# Substitutions in an antibody Fv against HxlR

The target was the bacterial HTH-type transcriptional activator HxlR: MECKEVDSRPFSYTMSLIDGKWKMHILFWLWRRDVLRYNELKRSLDGVTHKMLSNQLKELEQDRLIIRNEYPQIPPKVEYSLSEKGKSLMPVLHEICHWGKKHIDEEF

The starting Fv, numbered sequentially along each chain: VH: QVQLQESGAEVMKPGASVKISCKATGYTSTLNYMEWVKQRPGHGLEWIGEIDIDDGYTYYNEKFKGKATFTADTSSNTAYMQLSSLTSEDSAVYYCAREFLDNVYWGQGTTLTVSS VL: DIELTQSPATLSVTPGDSVSLSCRASQSVYLNLHWYQQKSHESPRLLIKYVTFLISGIPSRFSGSGSGTDFTLSINSVETEDFGMYFCQQRFRRILTFGGGTKLEIK

A model of the two together, with the target as the first chain:
Amino acid sequence: MECKEVDSRPFSYTMSLIDGKWKMHILFWLWRRDVLRYNELKRSLDGVTHKMLSNQLKELEQDRLIIRNEYPQIPPKVEYSLSEKGKSLMPVLHEICHWGKKHIDEEF
Amino acid sequence: QVQLQESGAEVMKPGASVKISCKATGYTSTLNYMEWVKQRPGHGLEWIGEIDIDDGYTYYNEKFKGKATFTADTSSNTAYMQLSSLTSEDSAVYYCAREFLDNVYWGQGTTLTVSS
Amino acid sequence: DIELTQSPATLSVTPGDSVSLSCRASQSVYLNLHWYQQKSHESPRLLIKYVTFLISGIPSRFSGSGSGTDFTLSINSVETEDFGMYFCQQRFRRILTFGGGTKLEIK
């Protein structure tokens, strides 16, 4: 069933999962590096506050797009990775990157 | 542009230790990692591990734990790898490598020869 | 760890031939598969990232395809400068692994 023929619920559902200033950027970096520590994510997201990053990560985890792993060691280590559901977005991210690369190349 | 300059070739005796440096110059992105890779003649490329130059956090291939130790000097953007208790198995070319934007840049390689 | 198996080990061709190099992963790496070239006495050089993204400065005769566990690097009309070793590479749980390589040599 094609999305364009029916109401916008499939699109709206998808946007509810990834809409947010940082969510797609978080998914992009986790795709590139497979797993990242909290501080690595904060450094990769220029201008993100601790509060915003923490909230966006919690929402992504609640929506089952990422996995949070906490390791009891000294110092404590918290890592984030894509879930299987999050990995299923990789083809979408891949196409976004292809589209972006094409249009950046045309401008430069 | 990113350039990686490794320290020069080394000839060492078994049981010694050696420290190889890799200095990065040029623009650095939001993530600052240095990868270390071993290549022996007739063998493929083996990843030794990585260091986050910004905070010193390290990740080692289990095979190289106890053999390799990474350090970094954030102010000079230089990474170091120390190889301890050298044997003939450690004779190889050692590369540092770093991702920047959509490319990966490699040092020129440091040839280590361990012979009695 | 994920194993990358490259085939064939050696490919002997004449300049102008078109070739395909295979890389197979022991488990799915989705689209996280990259290709390197290494010529004698040189450092590795990244050709393609994420299966299909050709690196700036790499000739358009190079292309990649595949997903999951099976990947292909294609060279359309091999030139003399293309002879050397080709490696696939992936990262899983921070661990980088490389394939054993395919040597492309002049026939």

All structures and outcomes here were computed, and none was tested experimentally.

## Trial 1: VL T52M and VL F92K

VL T52 hydrogen-bonded to target H94, while VL F92 only grazed target D34. The predicted effect of T52M with F92K was strongly unfavorable for binding, and the starting design remained the current lead. The variant could not be placed reliably, leaving the cause unclear, although methionine lacks threonine's hydrogen-bonding hydroxyl.

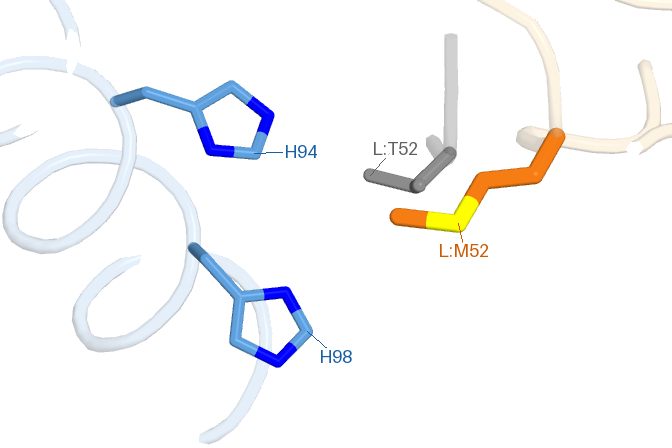
VL T52M beside target H94 and H98, with the old side chain gray, the new one orange and target residues blue. Only one of the repeated predictions is pictured each time, with dashes for its possible hydrogen bonds; the text follows the consensus of the predictions, so the two can differ.

## Trial 2: VH Y59W and VL F53P

VH Y59 hydrogen-bonded to target R37, and VL F53 lay against target H94, C97 and H98. For this variant, we expected much weaker binding than the current lead's. No dependable complex emerged. Proline may have removed aromatic packing and distorted CDR-L2, or tryptophan may have fitted poorly.

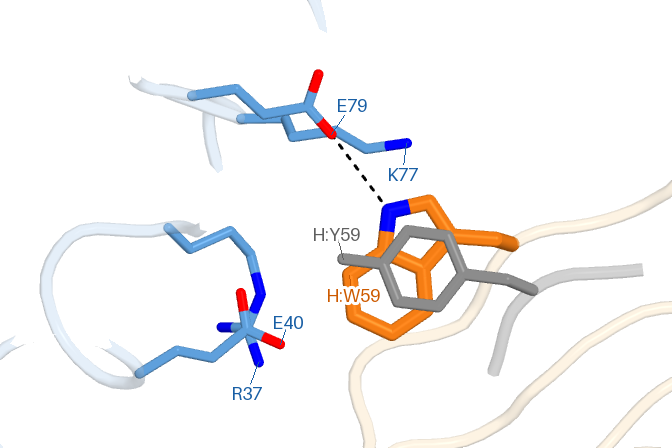
VH Y59W with target R37, E40, K77 and E79.

## Trial 3: VL Y50P and VL R93Q

VL Y50 rested on target W31 and R32 and made a backbone hydrogen bond to target H94. VL R93 made one to target D34. With Y50P and R93Q, the modelled complex seemed far more loosely bound. Its geometry was uncertain, but losing the tyrosine ring and constraining the backbone offered a plausible explanation.

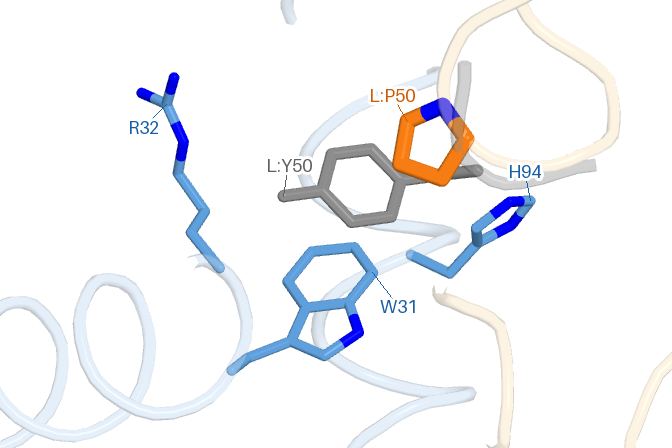
VL Y50P, overlaid on the earlier design's pose, with target W31, R32 and H94.

## Trial 4: VH D55R and VL Y30F

VH D55 formed salt bridges with target R37 and R43. VL Y30 hydrogen-bonded to target E84 and touched target K87 and M90. For this binder, the pair was predicted to hinder binding severely. No trustworthy arrangement was found. An arginine facing two arginines probably introduced repulsion, though the missing tyrosine hydroxyl could also have mattered.

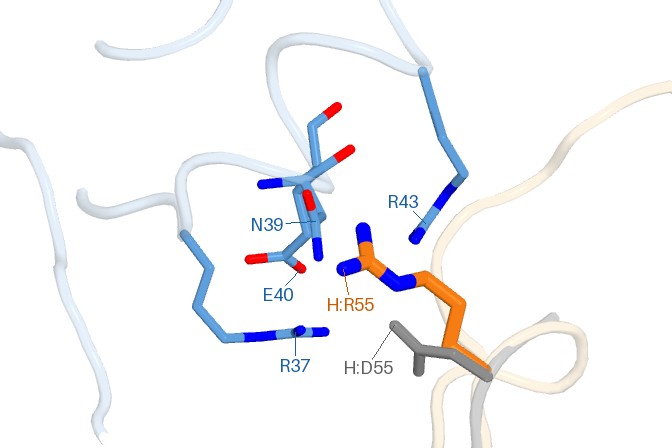
VH D55R, overlaid on the earlier design's pose, with target R37, N39, E40 and R43.

## Trial 5: VL Y30W and VL I55V

VL Y30, in CDR-L1, contacted target E84, K87 and M90, whereas VL I55, in CDR-L2, had no consistent target partner. The computed effect was favorable for binding, and the variant became the current lead.

VL W30 lay along target K87, S88 and P91 and made a backbone hydrogen bond to target W31. VL L31 gained contact with target P91, while VL N32 lost a hydrogen bond to target W31. The broader ring probably suited this helical surface, although VL V55, still without steady contact, could have acted indirectly.

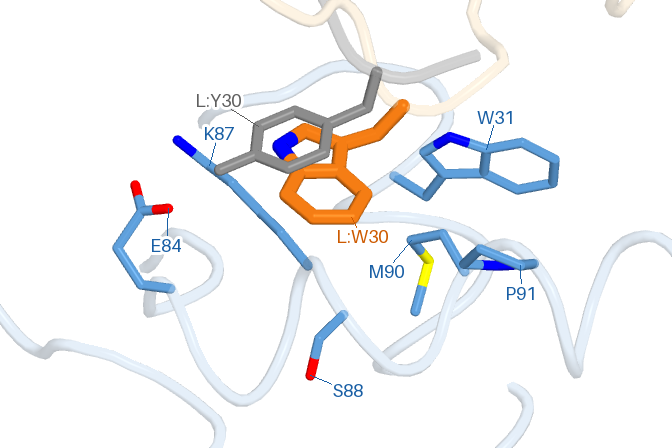
VL Y30W with target W31, E84, K87, S88, M90 and P91.

## Trial 6: VH Y33Q and VL W30T

VH Y33 packed against target R33 and E40, hydrogen-bonding to the latter. VL W30 covered target K87, S88 and P91. For this variant, we expected binding far weaker than the current lead's. The binding mode was unresolved, but two smaller polar side chains probably could not replace the aromatic surfaces.

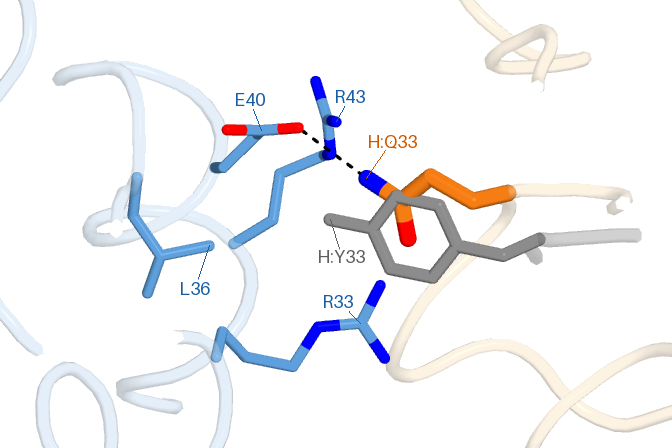
VH Y33Q with target R33, L36, E40 and R43.

## Trial 7: VL W30Y and VL T52D

VL W30 sat on target K87, S88 and P91, and VL T52 now hydrogen-bonded to target H94 and H98. With W30Y and T52D, the predicted complex seemed about as tightly bound, so the current lead stayed.

VL Y30 recovered its original contacts and VL D52 bonded to both histidines, while VL L31 lost target P91. Either both substitutions mattered little, or a gain from one offset a loss from the other.

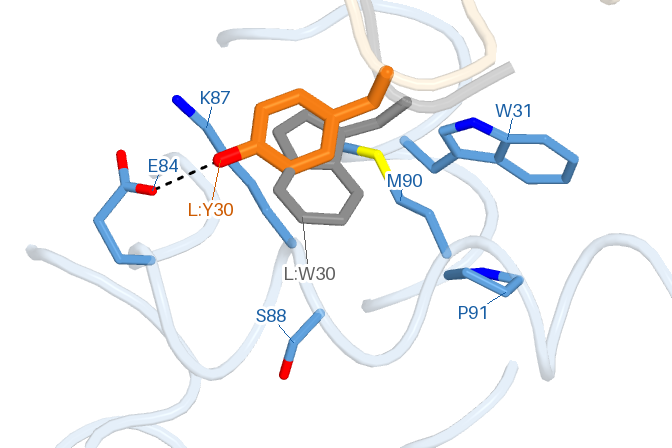
VL W30Y with target W31, E84, K87, S88, M90 and P91.

## Trial 8: VL L31Y and VL F53N

VL L31 touched target P91 and H94, and VL F53 spanned target H94, C97, H98 and K101. Together, L31Y and F53N were predicted to hinder binding greatly. The Fv found no reliable placement. Tyrosine may have crowded the helix, or asparagine may have covered too little of it.

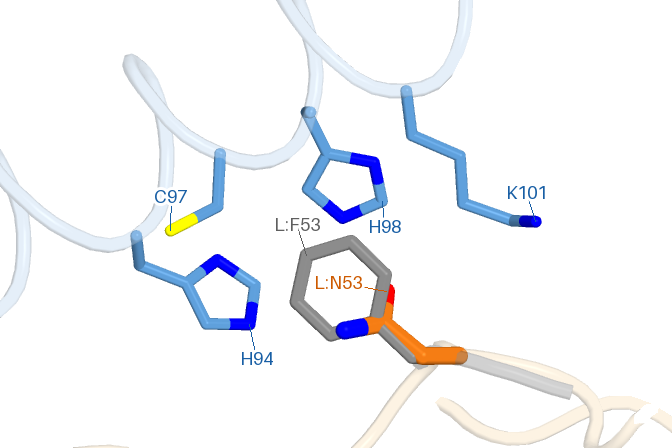
VL F53N, overlaid on the earlier design's pose, with target H94, C97, H98 and K101.

## Trial 9: VH F100G and VL T52D

VH F100, in CDR-H3, made no lasting target contact, while VL T52 hydrogen-bonded to target H94 and H98. The predicted effect was favorable for binding, and both substitutions entered the current lead.

VH G100 made a backbone hydrogen bond to target R32, and neighboring VH E99 gained packing against that arginine and a salt bridge with target R33. VL D52 kept both histidine bonds, and VL K49 no longer sat near the like-charged target R32. Glycine may have let the loop settle closer, but its contribution was not separated from the aspartate's.

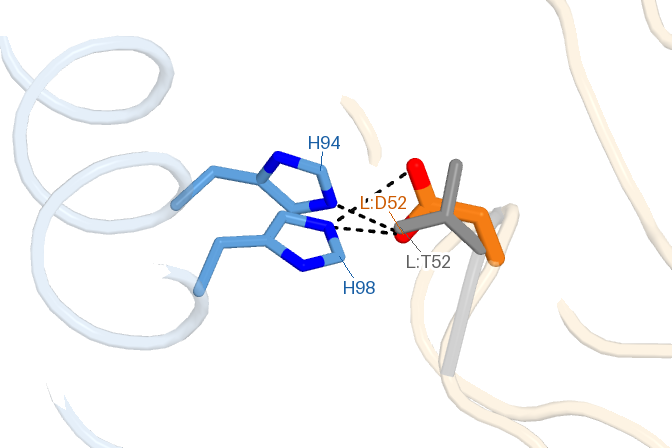
VL T52D with target H94 and H98.

## Trial 10: VL W30Y and VL D52T

VL W30 rested on target K87, S88 and P91, and VL D52 bonded to target H94 and H98. For this double reversion, we expected weaker binding than the current lead's. VL Y30 hydrogen-bonded to target E84 but packed only against target K87, and VL T52 lost target H98. Either loss could have contributed.

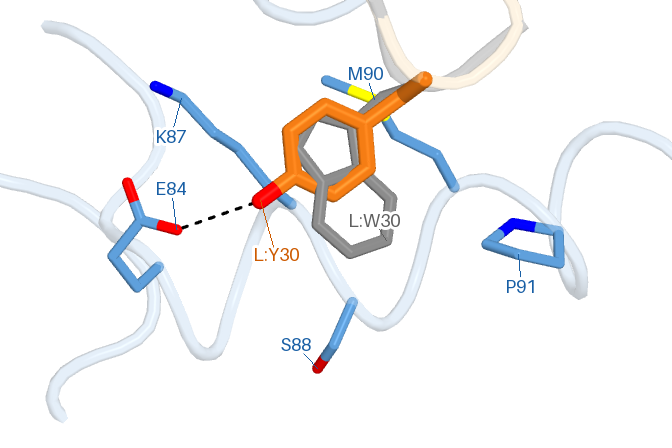
VL W30Y with target E84, K87, S88, M90 and P91.

## Trial 11: VL W30Y and VL V55I

VL W30 contacted target W31, K87, S88 and P91, while VL V55 had no stable partner. With W30Y and V55I, the modelled complex seemed more loosely bound. VL Y30 reached only target E84 and K87, and VL I55 made no steady contact. VL N32 regained a bond to target W31, apparently too little to compensate. The result mirrored trial 5.

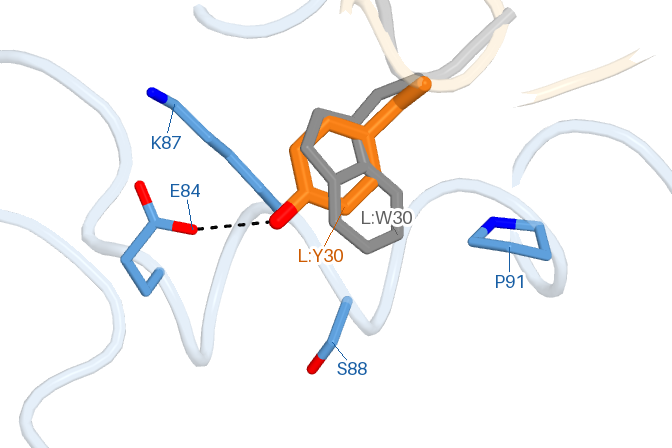
VL W30Y with target E84, K87, S88 and P91.

## Trial 12: VH L31I and VL W30Y

VH L31 nestled against target W29, E40, R43 and S44, and VL W30 against target K87, S88 and P91. For this binder, L31I with W30Y was computed to hinder binding.

VH I31 touched target W29, L36 and S44, while VL Y30 kept only target K87. Elsewhere, polar contacts were both gained and lost. Reduced packing at VL 30 was again a plausible cause, though isoleucine's different branching may have contributed.

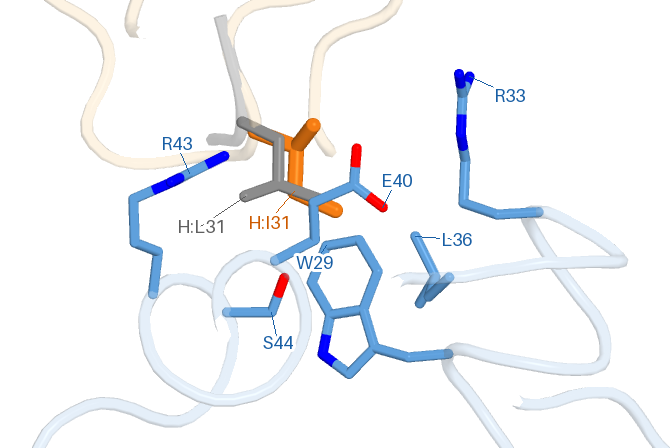
VH L31I with target W29, R33, L36, E40, R43 and S44.

## Trial 13: VL N32L and VL R94V

VL N32 hydrogen-bonded to the backbone of target W31. VL R94 bonded to the backbone of target V35 and paired with target E40, despite lying near target R33 and R37. The predicted effect was highly unfavorable for binding, and no credible complex resulted. Neither aliphatic side chain could supply those polar bonds, which may have outweighed any relief from repulsion.

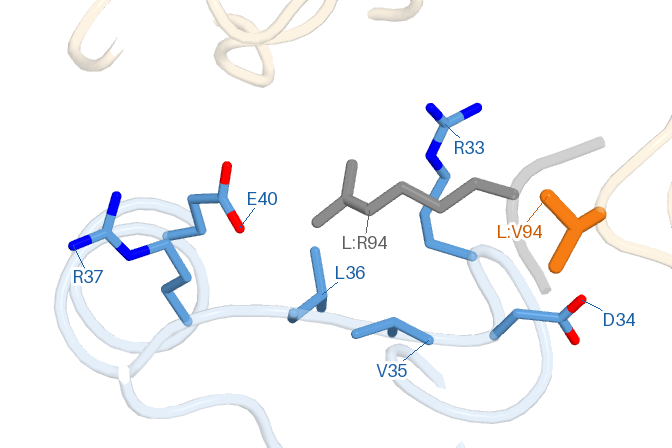
VL R94V with target R33, D34, V35, L36, R37 and E40.

## Trial 14: VH Y57G and VH Y59S

In CDR-H2, VH Y57 leaned on target R37 and VH Y59 hydrogen-bonded to it. For this variant, we expected much weaker binding than the current lead's. Its orientation remained uncertain, but removing both rings probably left that arginine poorly supported.

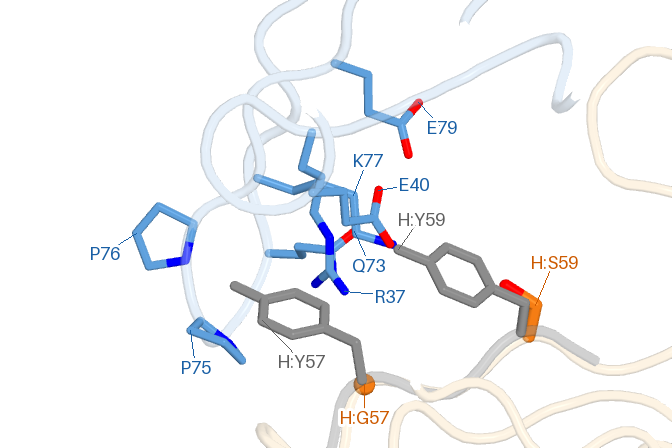
VH Y57G and VH Y59S with target R37, E40, Q73, P75, P76, K77 and E79.

## Trial 15: VL R93F and VL I95P

In CDR-L3, VL R93 made a backbone hydrogen bond to target D34, and VL I95 had no persistent target contact. With R93F and I95P, the predicted complex seemed more tightly bound, and both were kept.

VL F93 packed against target D34, while VL P95 made no steady contact. Among wider shifts, VH Y59 gained a hydrogen bond to target E40, VH L31 exchanged target S44 for L36, and VL W30 lost target S88. Removing a positive charge near an arginine-rich loop may have helped, as may stiffening by proline.

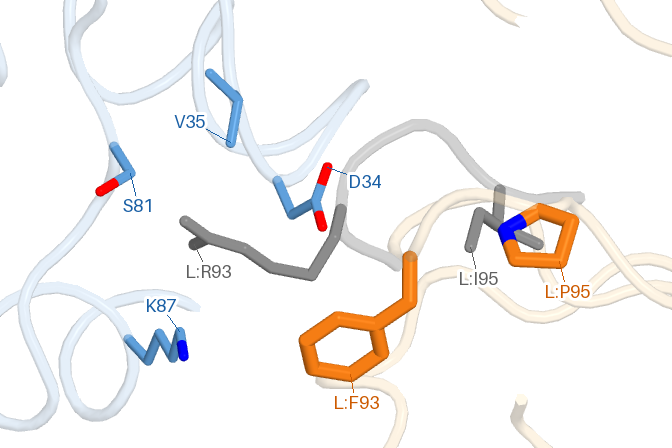
VL R93F and VL I95P with target D34, V35, S81 and K87.

## The resulting design

The trial 15 variant was best overall, with much stronger predicted binding than the start and a confidently modelled interface. It carried VH F100G and VL Y30W, T52D, I55V, R93F and I95P: VH: QVQLQESGAEVMKPGASVKISCKATGYTSTLNYMEWVKQRPGHGLEWIGEIDIDDGYTYYNEKFKGKATFTADTSSNTAYMQLSSLTSEDSAVYYCAREGLDNVYWGQGTTLTVSS VL: DIELTQSPATLSVTPGDSVSLSCRASQSVWLNLHWYQQKSHESPRLLIKYVDFLVSGIPSRFSGSGSGTDFTLSINSVETEDFGMYFCQQRFFRPLTFGGGTKLEIK

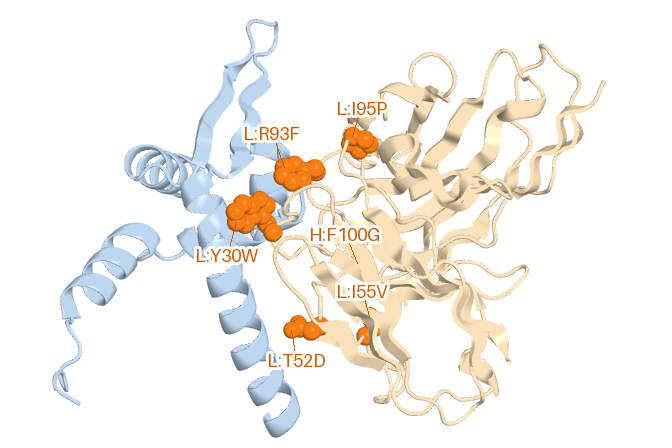
The final complex, with the target pale blue, the binder pale orange and side chains differing from the start as orange spheres.

## What the predictions favored

Substitutions always came in pairs, so preferences at single positions remained inferences.

Against target R32, R33, R37 and R43, the predictions favored acidic side chains supported by tyrosines. VH E35, E50, D52, D54, D55 and E99 supplied salt bridges, while VH Y33, Y57 and Y59 added packing and hydrogen bonds. Nearby, glycine at VH 100 and the VL F93 and P95 pair accompanied gains.

Along the target's helical surface from K87 to K101, they favored broad nonpolar side chains: tryptophan at VL 30, leucine at VL 31 and phenylalanine at VL 53. A small hydrogen-bonding residue at VL 52 suited target H94 and H98, and VL Y50 and F92 provided rings against target W31.

The predictions argued against shrinking contacting aromatics, putting proline at VL 50 or 53, reversing the charge at VH 55, or replacing the polar side chains at VL 32, 52 and 94 with hydrophobic ones.